# Mutating a nanobody against a DUF4258 protein

The target is a DUF4258 domain-containing protein from Candidatus Giovannonibacteria.

Target sequence: MDYELTRHAKERMTERRISEKLLESAILHPNKLLYDEKDKIMFKKLYAGDKRLLIVVAERAKNNLKIITIIDTSKPEEYL

Starting nanobody, numbered sequentially along the chain: EVQLVESGGGLVQAGGSLRLSCVASGIGANLDAMAWYRQPPGNERDWVATIKGDSIKYADSVKGRFTVSRDNAKNTLYLQMNSLEPEDTATYYCWDTKRAIWGQGTLVTVSS

In silico complex, binder last:
């Protein structure tokens, strides 16, 4: 799937050991999505037996989805 | 630019069926990576289903009851909803994942 990863997002994925496969699943079929009027998008995906939450922070670019960063947390209840 | 327009929402009794349509229009419109989301009153948008290529995936809450299909000649994505429950009440949005665009939504109300 075509999307733009920023250098920062790539670095965060490496630091948190988030695979590109998991990132793509969060974008294509998250559990929930938060969208605001400023074209900021947050894809929220439970993983690891629902014990962890990946939040993919993205922006709508003119013709593409741009991944700005990721947040990986062991406390999904604080963000759902 | 591509635009998405949903239609087919309405009031239906529990156990009933409804078919939603999402028509894509504009230069470069196609239905490559498309999804349905729903927003219950006061809640975030919940993922319902995604179609990408020949792959279709559903949220567990709708699996077996909802079916996604598309007609590429008409640039139309469909959501067939069967065995509707009151918990399915929401505004349903069509989403183009590649372009990060939404339609305006269509309201589905399921009465008990």
């Amino acid at each position: 799937m075509d999307y733009e990863l920023t250098r920062h997002a790539k670095e965060r994925m490496t630091e948190r050991r988030i695979s590109e496969k998991l990132l793509e699943s969060a974008i294509l079929h998250p559990n929930k999505l938060l969208y605001d009027e400023k074209d900021k998008i947050m894809f929220k995906k439970l993983y690891a037996g629902d014990k962890r939450l990946l939040i993919v922070v993205a922006e709508r670019a003119k013709n593409n989805l741009k991944i700005i960063t990721i947040i990986d947390t062991s406390k999904p209840e604080e963000y759902l | 630019e591509v635009q998405l327009v949903e239609s087919g929402g309405g009031l239906v009794q529990a156990g009933g069926s409804l078919r939603l349509s999402c028509v894509a229009s504009g230069i470069g419109a196609n239905l490559d990576a498309m999804a349905w989301y729903r927003q219950p009153p006061g809640n975030e948008r919940d993922w319902v289903a995604t179609i990408k290529g020949d792959s279709i995936k559903y949220a567990d809450s709708v699996k077996g009851r909802f079916t996604v299909s598309r007609d590429n000649a008409k640039n139309t994505l469909y959501l067939q909803m069967n065995s509707l429950e009151p918990e399915d009440t929401a505004t349903y949005y069509c989403w183009d994942t590649k372009r990060a665009i939404w339609g305006q939504g269509t309201l589905v109300t399921v009465s008990s």

Every structure and outcome here comes from computational prediction, and none has been measured in an assay.

## 1. T97->K and A100->L

With T97->K and A100->L in CDR3, the binder should bind far less avidly than the parent sequence, the best design so far. Originally, T97 rests against target M1 and A100 against target R60. The variant cannot be placed reliably on the target, so either larger side chain could be responsible. Both are dropped.

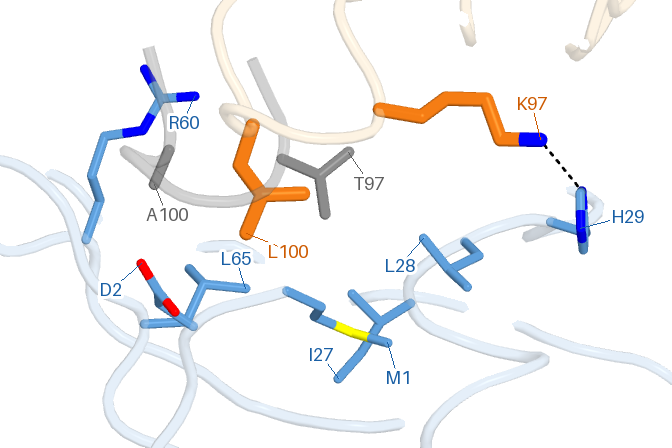
T97->K and A100->L near target M1 and R60, with old side chains gray, new ones orange and target residues blue. The close-ups each come from a single predicted structure, whose polar contacts are dashed; some don't hold up in repeat predictions, and the text doesn't count them.

## 2. A100->H

Modeling suggests that, upon A100->H, the binder loses much of its affinity. Histidine keeps alanine's contact with target R60, reaches N64 and L65, and adds hydrogen bonds involving the backbone. Elsewhere, binder K52 leaves target L28 and binder T97 leaves target M1. The local gains may come at the expense of the wider fit, and the parent stays.

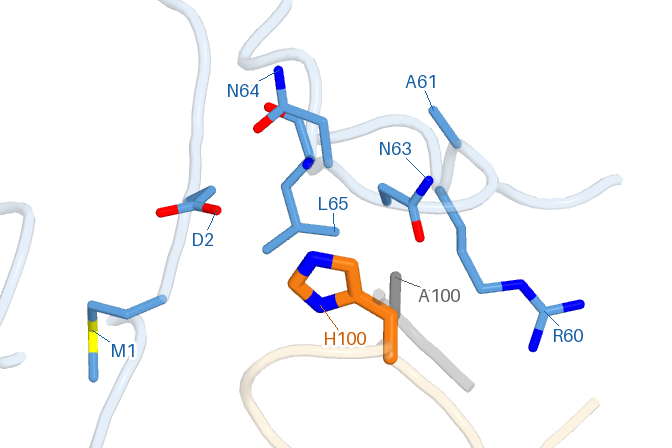
A100->H beside target R60, N64 and L65.

## 3. A33->P

Following A33->P in CDR1, the target is predicted to be bound better than by the parent. Alanine makes no steady contact, whereas proline meets target M1 and L28. Binder W95 also gains target F43, although binder K52 loses L28. Proline's nonpolar ring plausibly suits these hydrophobic neighbors and may stiffen the loop. This variant becomes the parent sequence.

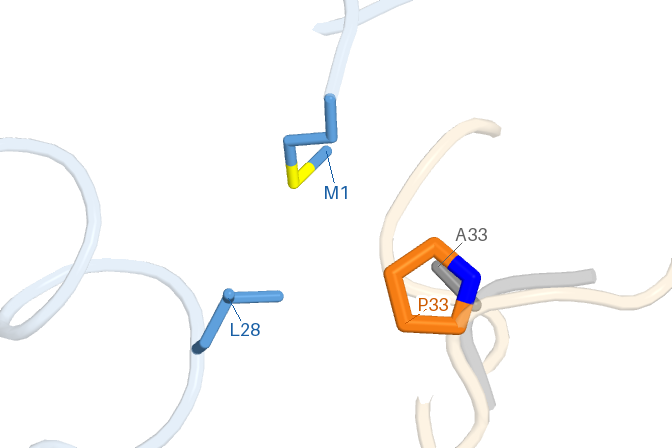
A33->P with target M1 and L28.

## 4. A100->H with P33 present

The A100->H variant of the new parent is likely a far looser binder. Alanine touches target R60 and L65, and histidine adds N64 and a backbone hydrogen bond with R60. However, binder W95 loses target L33 and F43, and binder K52 loses its salt bridge to target E24. One reading is that H100 and the bulky W95 cannot both be well seated. The mutation is discarded.

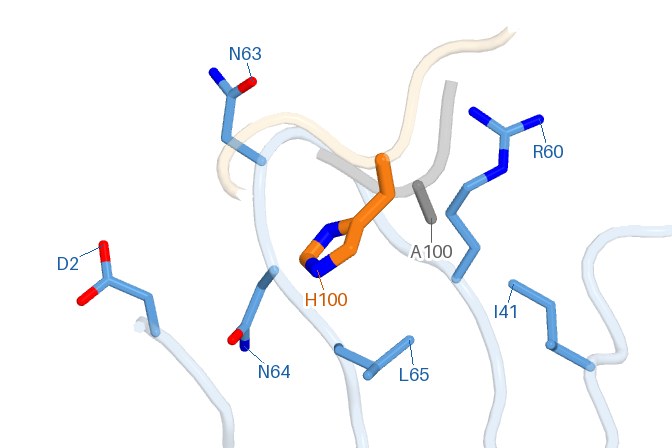
A100->H among target I41, R60, N64 and L65.

## 5. K52->Y and A100->H

K52->Y in CDR2, together with A100->H, sends predicted binding sharply down. Position 52 exchanges its salt bridge to target E24 for contact with target L28. H100 sits as in round 4, and binder W95 again loses target L33 and F43. Histidine alone produces a large drop, so the tyrosine need not be at fault. Neither is kept.

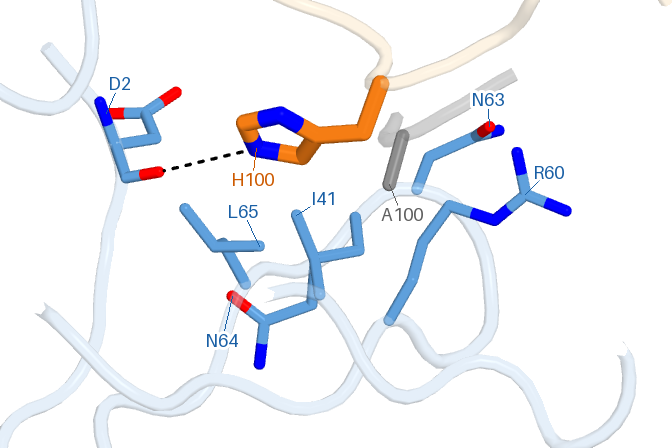
A100->H, in the variant also carrying K52->Y, near target R60, N64 and L65.

## 6. K57->D and T97->I

Weaker binding is computed for K57->D in CDR2 with T97->I. K57 lies against target H29 and hydrogen bonds to it, while the shorter, negatively charged aspartate only grazes it. Position 97 shifts from target M1 to L28. Either change could account for the loss, and the parent stands.

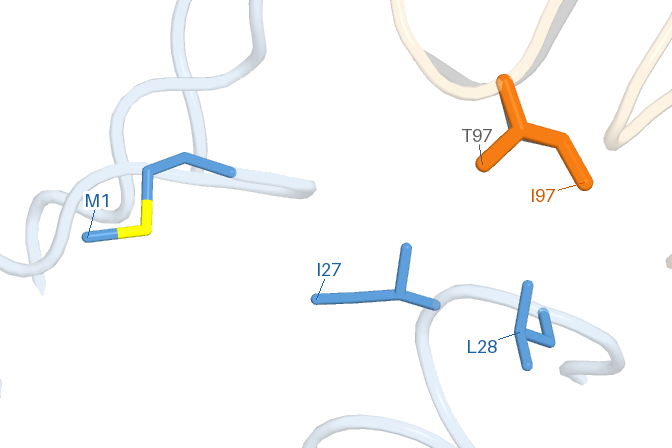
T97->I near target M1, I27 and L28.

## 7. T50->N and R99->S

The binder with T50->N in CDR2 and R99->S in CDR3 should bind far less avidly than the parent. T50 both touches target L28 and hydrogen bonds to its backbone, whereas R99 only brushes target R60. The variant has no dependable modeled placement. Its closer contacts make T50 the likelier source of trouble, but the pair is not separated, and both are dropped.

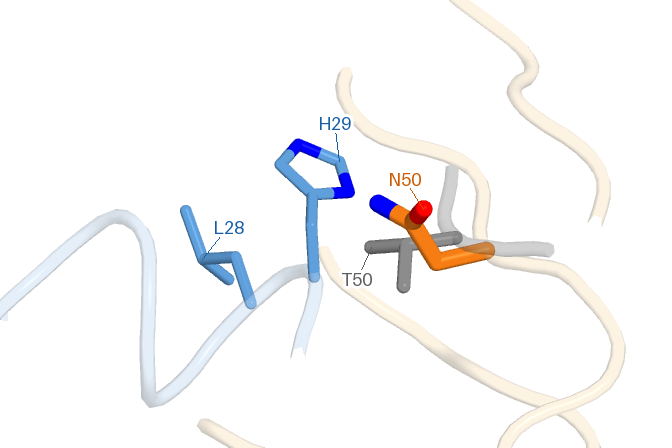
T50->N beside target L28 and H29.

## 8. K52->Y

Modeling suggests that, upon K52->Y alone, the binder retains about the same affinity. The salt bridge to target E24 goes, but tyrosine lies against target M1 and L28 and hydrogen bonds to the M1 backbone. This looks like an even trade of charge pairing for aromatic contact. The parent keeps K52.

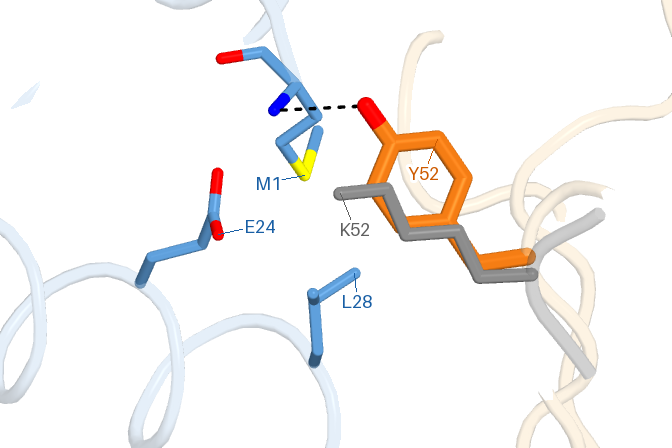
K52->Y among target M1, E24 and L28.

## 9. I101->L

Following I101->L in CDR3, the target is expected to be bound about as well as by the parent. Both isomers make only glancing contact with target R60, so their different branching probably matters little. I101 stays.

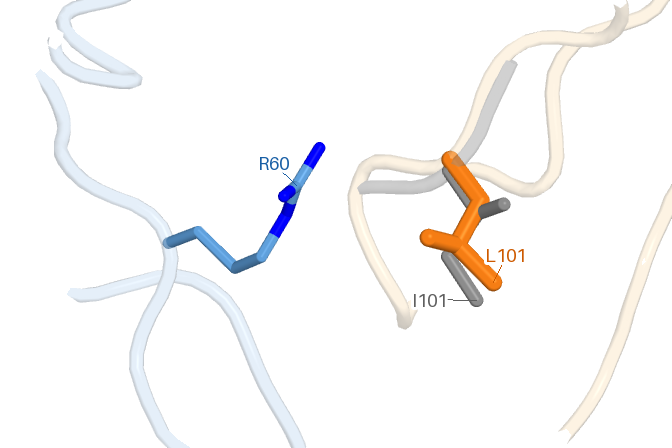
I101->L next to target R60.

## 10. T50->L and W95->L

The variant combining T50->L with W95->L in CDR3 is likely a far looser binder. Leucine cannot supply T50's side-chain hydrogen bond to the target L28 backbone, and it offers less surface than W95 presents to target L33 and F43. With no trustworthy model of the complex, these remain possible causes. Both mutations are rejected.

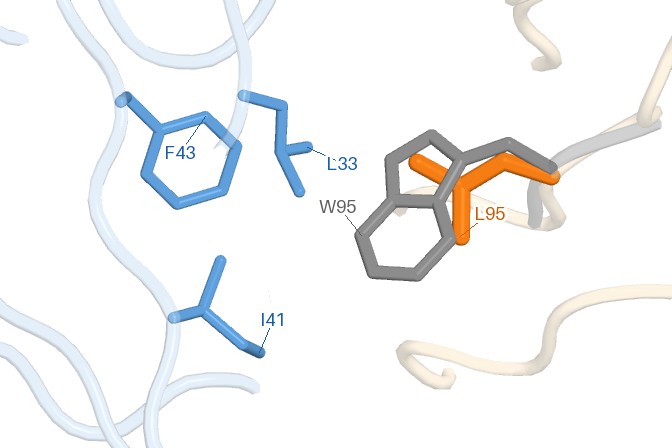
W95->L near target L33, I41 and F43, with the variant laid onto the parent's pose.

## 11. A100->S

A100->S takes predicted binding down. Serine stays against target R60 and makes a backbone hydrogen bond with it, but gives up alanine's contact with target L65. Binder W95 again loses target L33 and F43. Serine is small, so bulk alone is unlikely to explain this position's sensitivity, and the lost hydrophobic contacts may matter more. The parent is unchanged.

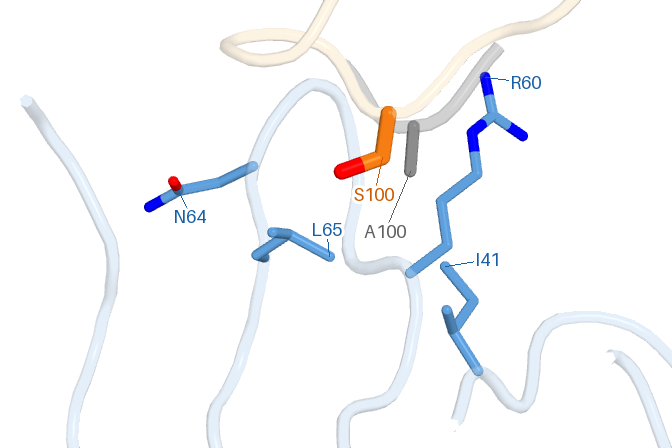
A100->S near target I41, R60 and L65.

## 12. I101->E

Essentially unaltered binding is computed for I101->E. Glutamate turns isoleucine's faint contact with target R60 into a salt bridge. Such pairs often yield little when exposed, because both charges already interact well with water, and that may apply here. The mutation is not carried forward.

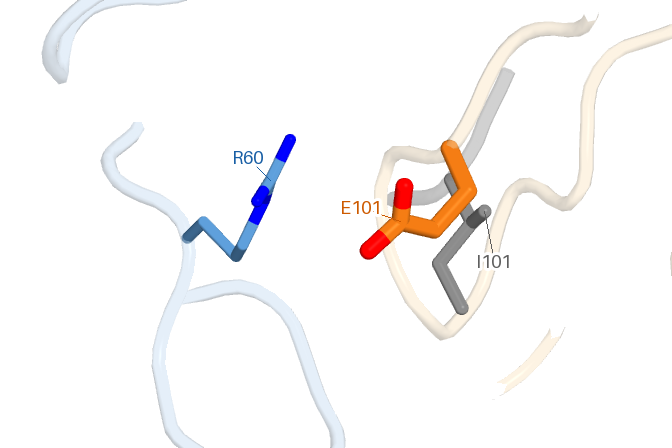
I101->E with target R60.

## 13. W95->M and A100->H

The binder with W95->M and A100->H should bind more avidly than the parent. Methionine gives up tryptophan's contacts with target L33 and F43 and makes no steady ones of its own. Histidine keeps alanine's partners, target R60 and L65, now reaches L33, Y35 and I41, and hydrogen bonds to Y35. Binder framework residue W102 also switches from lying against target Y35 to hydrogen bonding with it.

This variant differs from that of round 4 only at position 95, so the value of H100 depends on that residue. The slimmer methionine plausibly lets histidine settle against the target's strands. The pair enters the parent sequence.

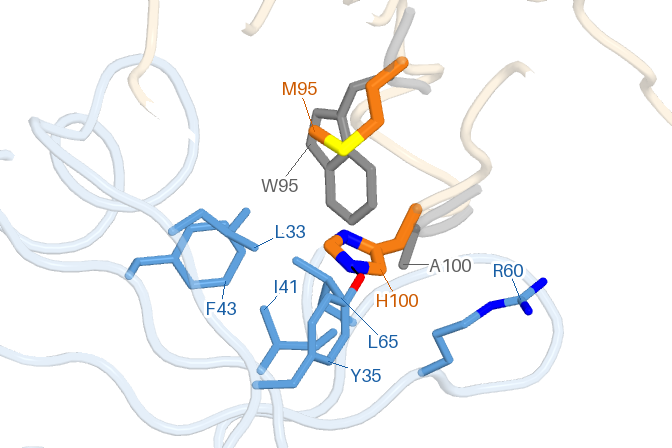
W95->M and A100->H among target L33, Y35, I41, F43, R60 and L65.

## 14. T50->N and K57->R

Modeling suggests that, upon T50->N and K57->R, the binder loses much of its affinity. In the parent, T50 holds target L28 and K57 touches target H29, but the variant finds no reliable placement. Arginine preserves the positive charge, and every variant replacing T50 has fared very poorly. Suspicion therefore falls on T50, though it is never mutated alone. The parent stays.

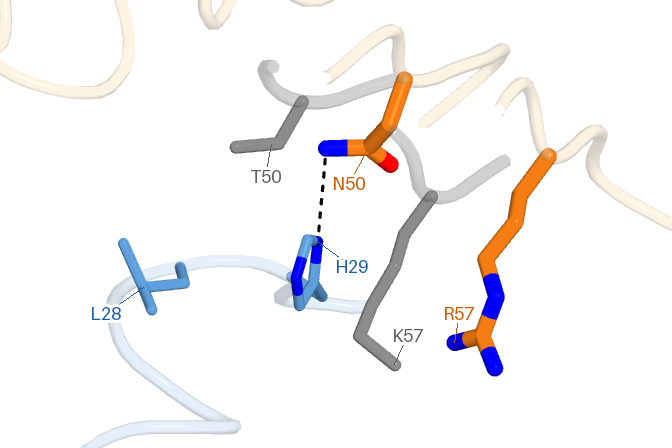
T50->N and K57->R beside target L28 and H29.

## 15. K52->Y and T97->V

Following K52->Y and T97->V, the target is predicted to be bound better than by the parent. Tyrosine again trades target E24 for M1 and L28, with a hydrogen bond to the M1 backbone. Valine, shaped like threonine but nonpolar, keeps target M1 and adds I27. Binder K98 gains a salt bridge to target D2 and contact with N64.

The framework pays a price: binder Y37 leaves target P30, E44 loses its salt bridge to target K44, and R45 loses its backbone hydrogen bond with target L33. Better coverage of the hydrophobic patch may outweigh these losses. Tyrosine alone was neutral in an earlier parent and valine is untested alone, so credit goes to the pair, which is carried forward.

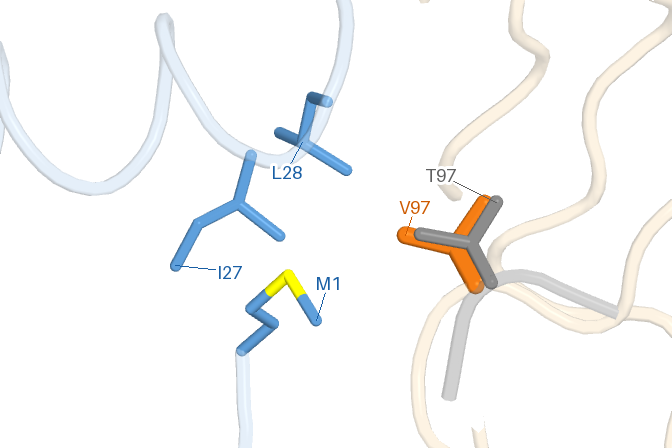
T97->V near target M1, I27 and L28.

## 16. Y52->T and R99->F

The variant with Y52->T and R99->F is likely a looser binder. Threonine loses tyrosine's hold on target M1 and only skims L28. Phenylalanine firms up arginine's faint contacts, touching target N63 and making a backbone hydrogen bond with R60. Binder Y37 regains target P30, but binder K98 loses its backbone hydrogen bond with target L65. Uncovering M1 and L28 is a plausible cause, though not isolated. Neither mutation is kept.

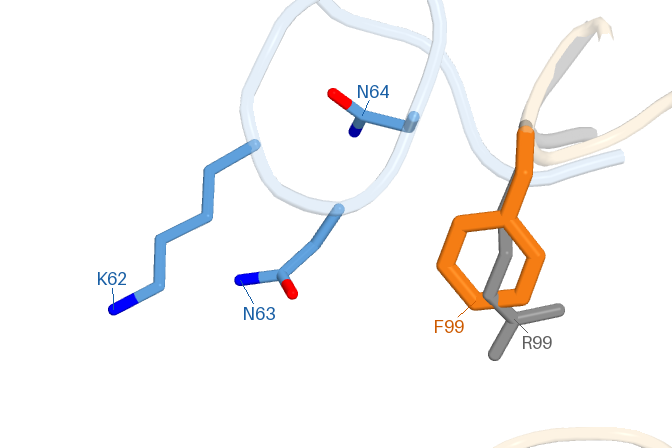
R99->F near target K62, N63 and N64.

## 17. V97->T and K98->Y

V97->T with K98->Y in CDR3 brings predicted binding down. Position 97 keeps target I27 but exchanges M1 for L28. Y98 spreads over target D2, Y3, I27 and L28 and hydrogen bonds to E24, yet lacks lysine's salt bridge to D2. Binder Y52 also loses target M1. The new contacts apparently fail to repay those lost at the target's N-terminus, and the parent stands.

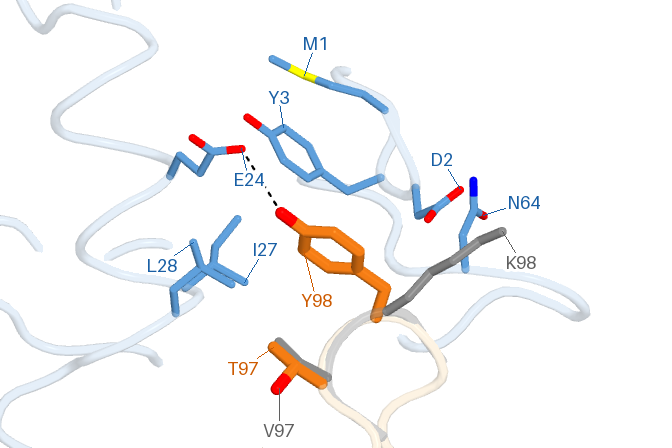
V97->T and K98->Y among target M1, D2, Y3, E24, I27 and L28.

## 18. K98->R and R99->Y

Roughly unaltered binding is computed for K98->R with R99->Y. Arginine keeps the salt bridge to target D2 and the contact with N64, and hydrogen bonds to the N63 backbone, while the backbone bond with L65 disappears. Y99 meets target N63 and R60 much as F99 did. Conserving the charge at 98 may explain the tolerance. The parent is retained.

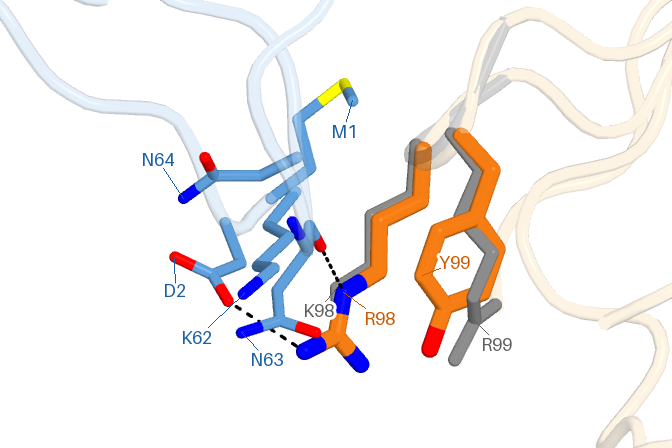
K98->R and R99->Y near target D2, N63 and N64.

## The resulting design

The best design is the parent from round 15, carrying A33->P, K52->Y, W95->M, T97->V and A100->H. Its interface is modeled with confidence, and it is predicted to bind far better than the starting nanobody.

Final sequence: EVQLVESGGGLVQAGGSLRLSCVASGIGANLDPMAWYRQPPGNERDWVATIYGDSIKYADSVKGRFTVSRDNAKNTLYLQMNSLEPEDTATYYCMDVKRHIWGQGTLVTVSS

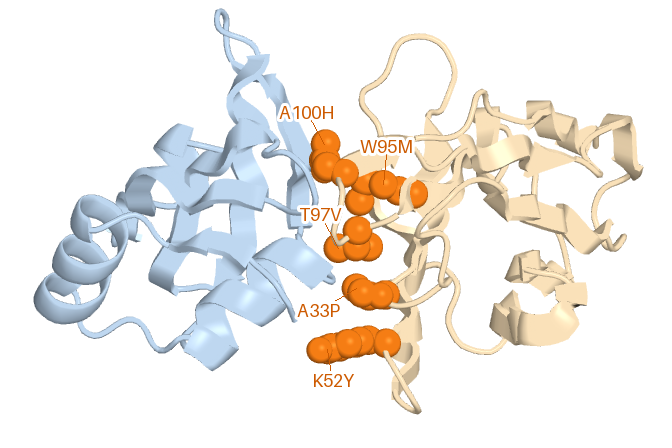
The final complex, with the target pale blue, the binder pale orange and side chains that differ from the start as orange spheres.

## What this target wants from a binder

The predictions favor nonpolar coverage of target M1, I27 and L28, supplied by binder P33, V97 and Y52. They also favor keeping threonine at binder position 50, hydrogen bonded to the target L28 backbone, and a positive side chain at 98 facing target D2. Nearby, binder W47 and K57 lie against target H29, and binder D46 pairs with target K32.

On the target's strands, the models favor binder H100 against L33, Y35, I41 and L65, with both H100 and binder W102 hydrogen bonding to Y35. This arrangement appears with methionine at binder position 95.

The predictions argue against histidine or serine at 100 while W95 remains, against replacing T50, and against combinations that loosen the hold on target M1. Leucine or glutamate at binder position 101 offers no computed gain, even with a salt bridge to target R60.